# Designing a minibinder against rubrerythrin

The target is rubrerythrin from Spirochaetota.

Target sequence: MDFIDVAILMEIEGENFYRDLILKTSNAGLKSILTMLADDEVKHRILFEKMKKSEKIEITISQTGIKAIEIFKEENKNDFIKSINQIQVYESVLKLEKESIDLYTAEVNKANNATQKEVIISIINEEKKHYELIEYIIDLVSKPQRWVEHAEFTIKEEY

Starting binder: EELTPEELYRLIRRIFREERPEGAIAAFLRWLYRNGVSPRSEEELRAAVERFEREVRAARRRR

A model of the two together, with the target as the first chain:
């Protein structure tokens, strides 16, 4: 399989991880975060599909990180953290995000087209934000004292 | 005739659904890319999955 085909499949798998977590999550704030993450993966898949078809691409910046911070500030800490279940699935999607970043980073310099390179860089940057957000959620299970006061610093560091 | 990425993903998901370790699909996708394998049918996909799983077992025995 070539790179774009594998990238499309990786994004579909990422979306499915988030959809599976949504189905098993009761807290509305966490559901919203997971939904935004799933929708970002759909956006990435569509971008790769357009690259494959040589279609016109318009890059939009994900608002997931900013909106997640707003959700953390408004949610009940104990209810939110209690709703984090299926931690092994979160760890698997964290690994998938890392693997996507590594794969796309290795391939971005092979792009012969400046538009394709710009699109792939945009996707890499969003996957890095996904990684940071999922890593933060995982950390809350063992370190609930990191609630809110650290989320803004971690998520914004590379915006 | 040829499988779309969505059709291929649905077949992969079906094959892995019942006995998959977490992350098995992502590992298999990277294996397809690394080995230049492009399954064009369910038969070819099942053969690729069997080869992938055999290689994973062999790697585990060496650790």

All structures and outcomes here are computed predictions, and none has been tested experimentally.

## The first helix and Tyr33

Round 1: what do P5L and E6D do to the binder? Pro5 touches target Ile8, while Glu6 pairs with target Arg45 near the like-charged Glu49.

Result: The variant outperforms the start in silico and becomes the parent, the design that later rounds modify. Leu5 spans target Asp5, Ile8 and Leu9, while Asp6 only grazes target Ile12. Broader packing or reduced repulsion could be responsible.

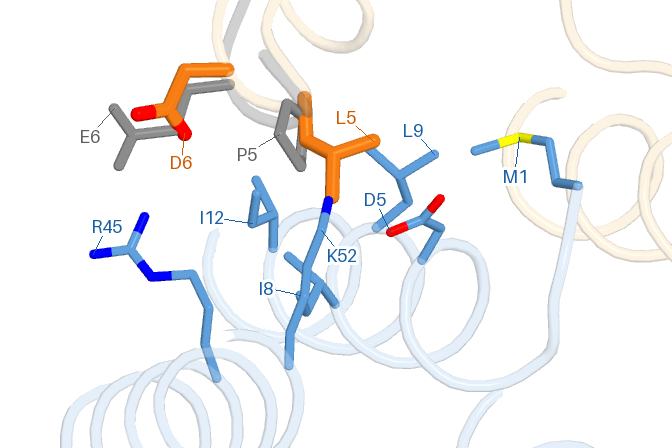
P5L and E6D near target Asp5, Ile8, Leu9 and Arg45, with old side chains gray, new ones orange and target residues blue. Dashes in these pictures mark polar contacts in a single prediction; the text follows the consensus of the predictions, so the two can differ.

Round 2: what about L5P with Y33F? Leu5 covers the patch around target Ile8. Tyr33, on the second helix, contacts target Asp2, Phe3, Val6 and Leu103 and hydrogen-bonds to Glu107.

Result: The pair underperforms in silico. Pro5 reaches only Ile8, and Phe33 keeps the packing without the hydrogen bond. Reduced coverage at position 5 is a plausible cause.

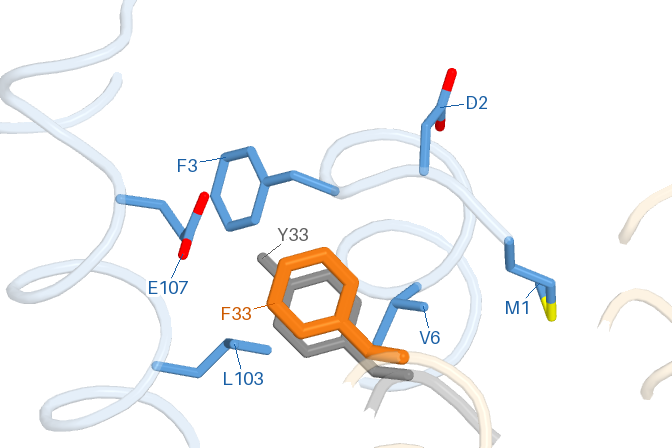
Y33F beside target Phe3, Val6, Leu103 and Glu107.

Round 3: how do R13T and Y33L fare? Arg13 forms salt bridges with target Glu13 and Asp20 and touches Asn16; Tyr33 stretches from target Asp2 to Glu107.

Result: In silico, they underperform. Thr13 has no lasting contact, and Leu33 retains just Asp2 and Phe3. Removing a positive charge beside acidic residues may be costly.

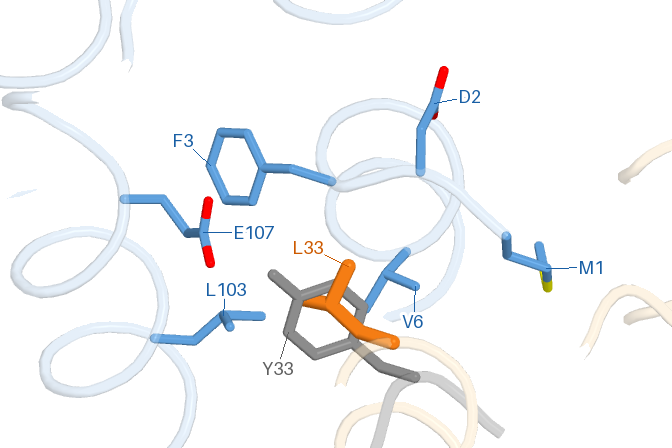
Y33L with target Asp2, Phe3, Val6 and Leu103.

Round 4: what follows from Y9F and L29A? Tyr9 lies against target Leu9 and Ile12 and hydrogen-bonds to Glu13 and Asn16. Leu29 rests on target Leu9 and Met10.

Result: This variant underperforms by a wide margin in silico. Phe9, lacking a hydroxyl, loses Glu13 and Asn16, and little Ala29 misses Met10. Both losses may matter.

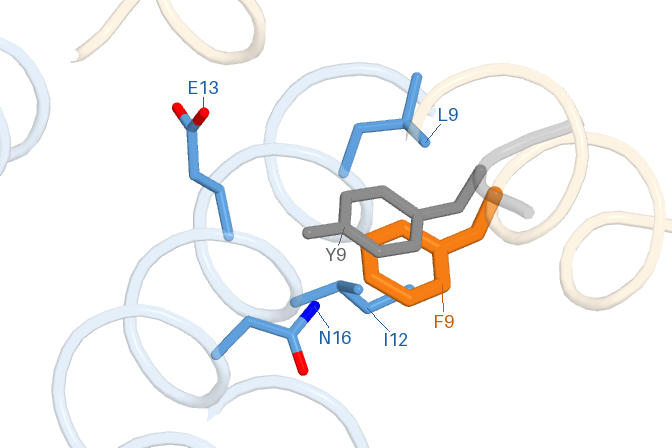
Y9F against target Leu9, Ile12, Glu13 and Asn16.

Round 5: what happens with L5F and Y33N? Leu5 contacts target Asp5, Ile8 and Leu9, and Tyr33 covers the patch around target Val6.

Result: The design underperforms badly in silico. The binder shifts, leaving Phe5 on Ile8 alone and Asn33 on Val6 alone. A bulky ring and a polar amide may each fit these largely nonpolar spots poorly.

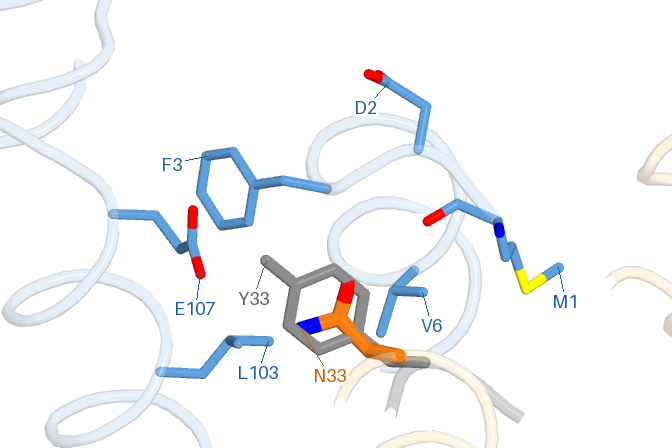
Y33N near target Phe3, Val6 and Leu103.

## Around the target's N-terminus and first helix

Round 6: how does the binder respond to L32W and S38G? Both old residues touch target Met1, and Ser38, in a loop, hydrogen-bonds to its backbone.

Result: It underperforms in silico. Trp32 still meets Met1, but Gly38 hardly does, and binder Val37 loses its backbone hydrogen bond there. The loop's hold probably loosens.

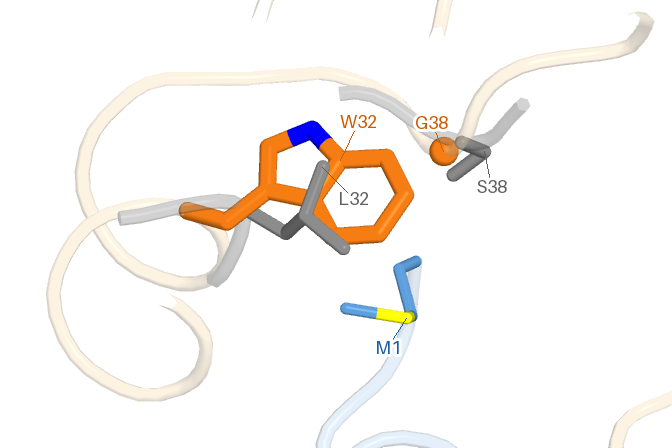
L32W and S38G around target Met1.

Round 7: what about R13H with L32K? Arg13 bridges target Glu13 and Asp20, while Leu32 leans on target Met1.

Result: The pair underperforms heavily in silico. His13 hydrogen-bonds to Glu13 but makes no salt bridge, as expected of a shorter, mostly neutral residue. Lys32 keeps Met1, though its charge may be unwelcome there.

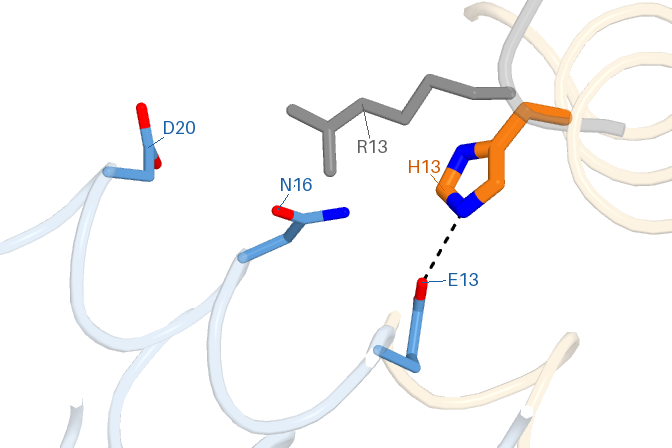
R13H facing target Glu13, Asn16 and Asp20.

Round 8: what do A26G and L29Y change? Ala26 touches target Leu96, and Leu29 touches target Leu9 and Met10.

Result: Together they underperform in silico. Tyr29 additionally reaches target Glu13, while Gly26 only brushes the surface. Glycine may weaken the helix, or tyrosine may crowd its neighbours.

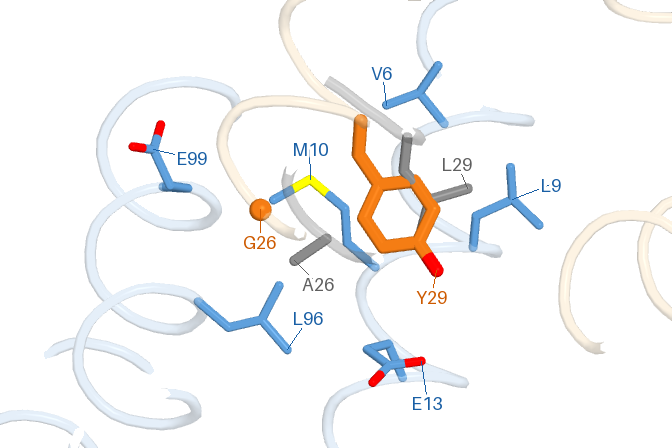
L29Y and A26G near target Leu9, Met10, Glu13 and Leu96.

Round 9: how do L5H and L29M compare with the parent? Both leucines touch target Leu9, with Leu5 also on Asp5 and Ile8, and Leu29 on Met10.

Result: They underperform in silico despite new contacts. His5 hydrogen-bonds to Asp5 and reaches target Lys52, and Met29 adds target Glu13. However, binder Arg13 loses target Asn16 and Asp20, which may offset those gains.

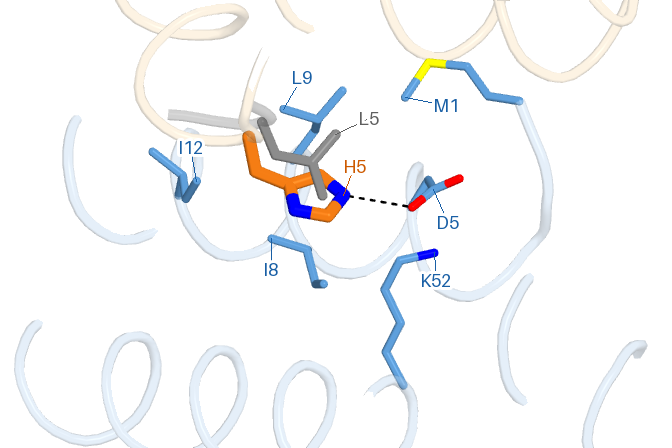
L5H among target Asp5, Ile8, Leu9 and Lys52.

## The margins of the interface

Round 10: what comes of E19L and A24S? Neither Glu19, in the first helix, nor Ala24, in the following loop, consistently touches the target.

Result: The variant outperforms in silico and becomes the parent. Both positions remain out of contact, although binder Ala26 now meets target Glu99. The contacts offer little explanation, so the effect may be indirect.

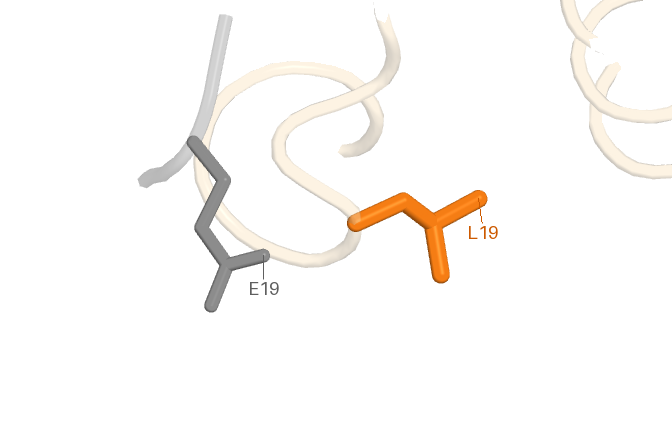
E19L, with the old binder laid onto the new pose and no target residue close enough to draw.

Round 11: and I15N with E42D? Ile15, in the first helix, and Glu42, in the third, have no regular target partners.

Result: The design ties in silico, so the parent stays. Neither new residue engages the target, and losing binder Val37's hydrogen bond to target Met1 brings no evident net cost.

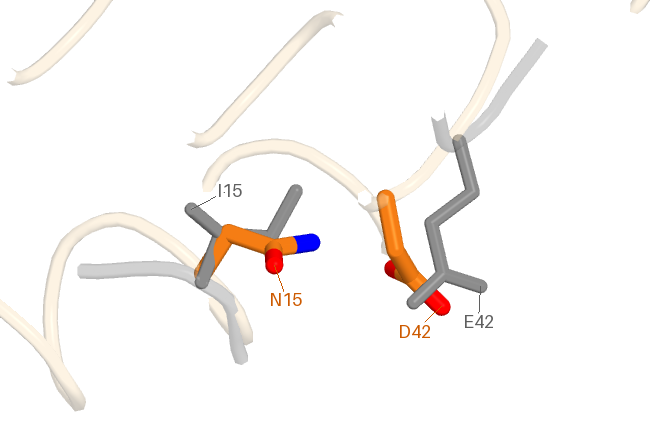
I15N and E42D, with no target residue near enough to show.

Round 12: what do I12M and A27S do? Ile12 has no persistent target contact, and Ala27 skims target Glu99.

Result: They match the parent in silico and are not kept. Met12 and Ser27 leave the contacts unchanged, suggesting that these positions tolerate modest swaps.

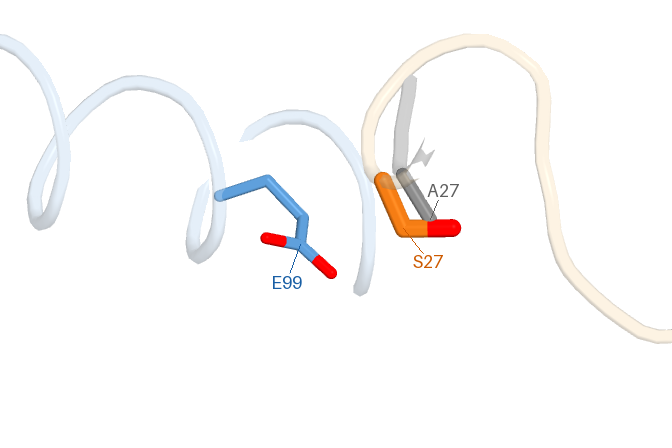
A27S beside target Glu99.

## Across both contact helices and the loop

Round 13: how do Y9L and A26S fare? Tyr9 touches target Ile12 and hydrogen-bonds to Glu13 and Asn16. Ala26 nestles against target Met10, Leu96 and Glu99.

Result: In silico, the pair underperforms. Leu9 loses Asn16 and the hydrogen bonds. Ser26 bonds to Glu99, but binder Arg30 loses its salt bridge there. The missing tyrosine hydroxyl is again a suspect.

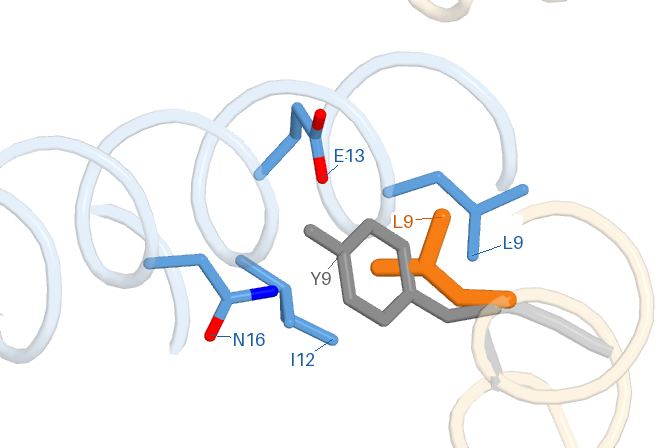
Y9L against target Ile12, Glu13 and Asn16.

Round 14: what happens with R30V and Y33V? Arg30 pairs with target Glu99 and touches Leu103; Tyr33 covers the Val6 patch and bonds to target Glu107.

Result: The variant is level in silico, and the parent stands. Val30 keeps only Leu103 and Val33 only Val6. New contacts from binder Ala27 to Glu99 and binder Pro39 to target Met1 may compensate. Neither large side chain appears essential.

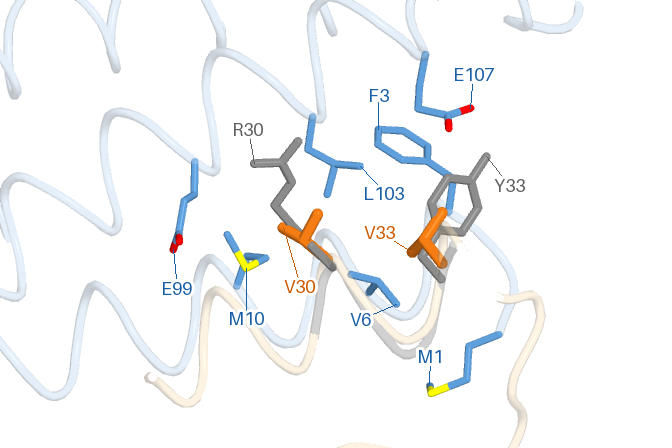
Y33V and R30V near target Val6, Glu99, Leu103 and Glu107.

Round 15: what about I25T and S38N? Ile25 lies against target Glu13, and Ser38 bonds to the backbone of target Met1.

Result: They underperform sharply in silico. Thr25 keeps Glu13, while Asn38 scarcely meets Met1. The lost serine bond echoes round 6, although threonine's smaller nonpolar surface could also contribute.

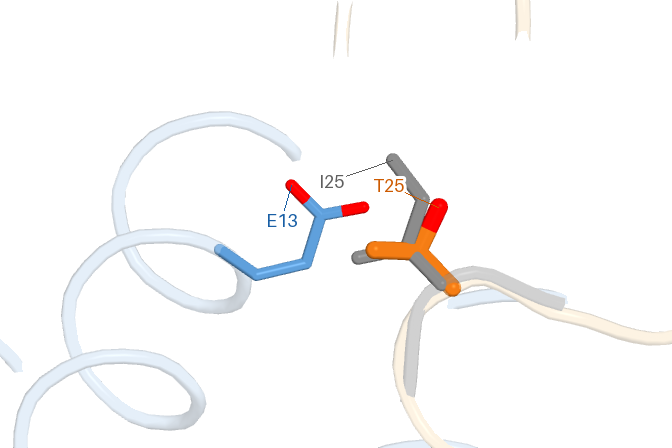
I25T next to target Glu13.

Round 16: what do Y33F and V37I change? Tyr33 hydrogen-bonds to target Glu107, and Val37's backbone bonds to that of target Met1.

Result: The pair performs about like the parent in silico and is set aside. Phe33 preserves the packing and Ile37 grazes Met1. Both hydrogen bonds vanish and seem dispensable, pointing to L5P as the likelier problem in round 2.

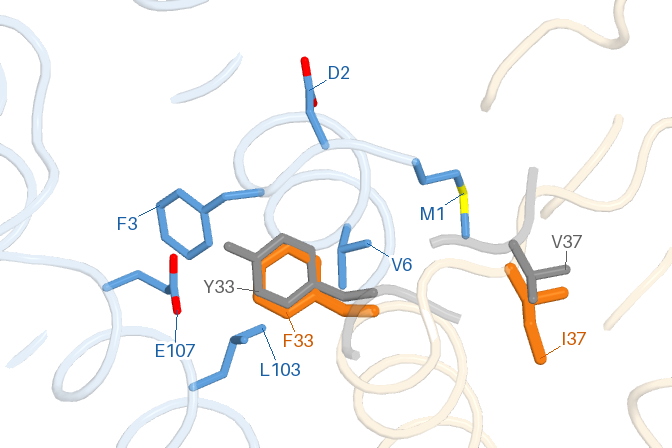
Y33F and V37I with target Met1, Phe3, Val6 and Glu107.

Round 17: how about D6E with Y9T? Asp6 brushes target Ile12, while Tyr9 spans target Ile12, Glu13 and Asn16.

Result: This combination underperforms in silico. Glu6 only skims target Arg45, and Thr9 holds just Ile12, probably being too short to reach tyrosine's polar partners.

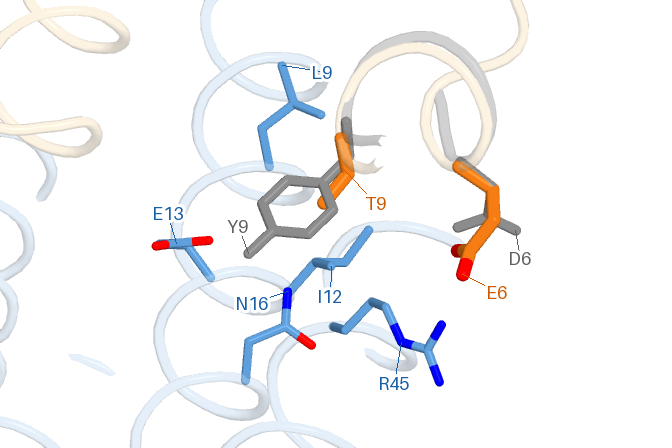
Y9T and D6E near target Ile12, Glu13, Asn16 and Arg45.

Round 18: what follows from A26R and A27N? Ala26 sits against target Met10, Leu96 and Glu99, and Ala27 lightly touches Glu99.

Result: The design underperforms in silico. Yet Arg26 gains a salt bridge to target Glu13 and hydrogen bonds to Ser100 and the Met10 and Leu96 backbones, while Asn27 remains peripheral. Burying a large charged group may cost more than those bonds repay.

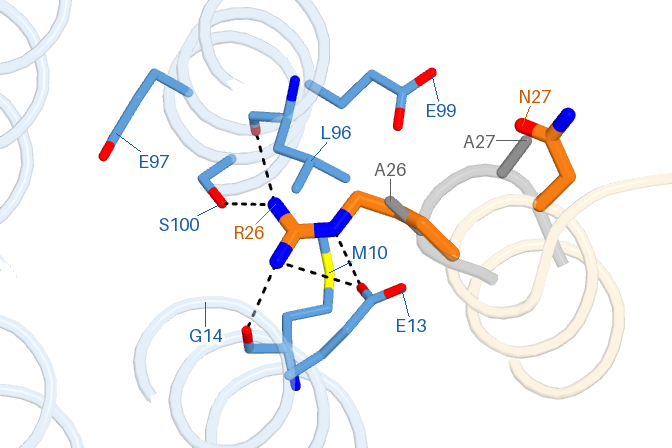
A26R and A27N among target Met10, Glu13, Leu96, Glu99 and Ser100.

Round 19: what do R13E and L29M do? Arg13 pairs with target Glu13 and Asp20, and Leu29 contacts target Leu9 and Met10.

Result: They underperform in silico. Met29 keeps leucine's partners, but the binder's new Glu13 has no stable contact, and binder Ala26 loses target Met10 and Leu96. Repulsion from the acidic patch is a likely factor.

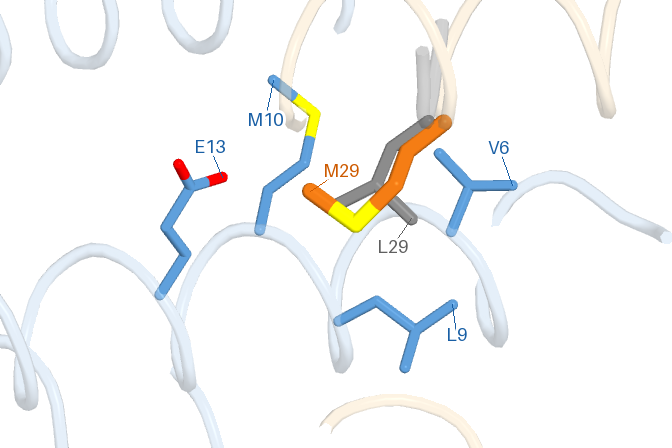
L29M beside target Val6, Leu9, Met10 and Glu13.

## What this target wants from a binder

The best design comes from round 10. It carries P5L, E6D, E19L and A24S and far outperforms the start in silico, with a confidently predicted interface.

Final binder: EELTLDELYRLIRRIFRELRPEGSIAAFLRWLYRNGVSPRSEEELRAAVERFEREVRAARRRR

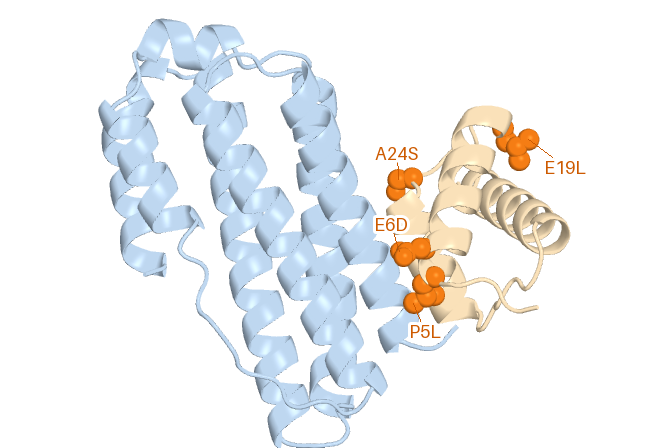
The final complex, with the target pale blue, the binder pale orange and side chains that differ from the start as orange spheres.

Because substitutions came in pairs, individual preferences are inferences. The predictions favor leucine at binder positions 5 and 29, flanking target Leu9, and small Ala26 against target Met10 and Leu96. They also favor Tyr9, whose hydroxyl can reach target Glu13 and Asn16, and positive Arg13 facing target Glu13 and Asp20. Nonpolar Ile25 and Leu32 look worth keeping, as does Ser38 with its bond to the target's Met1 backbone.

Binder positions 30 and 33 appear more forgiving, accepting valines together, or phenylalanine at 33. The predictions discourage removing the hydroxyl at 9, losing the positive charge at 13, replacing Ser38, or putting bulky residues at 26 and 29 merely to add contacts.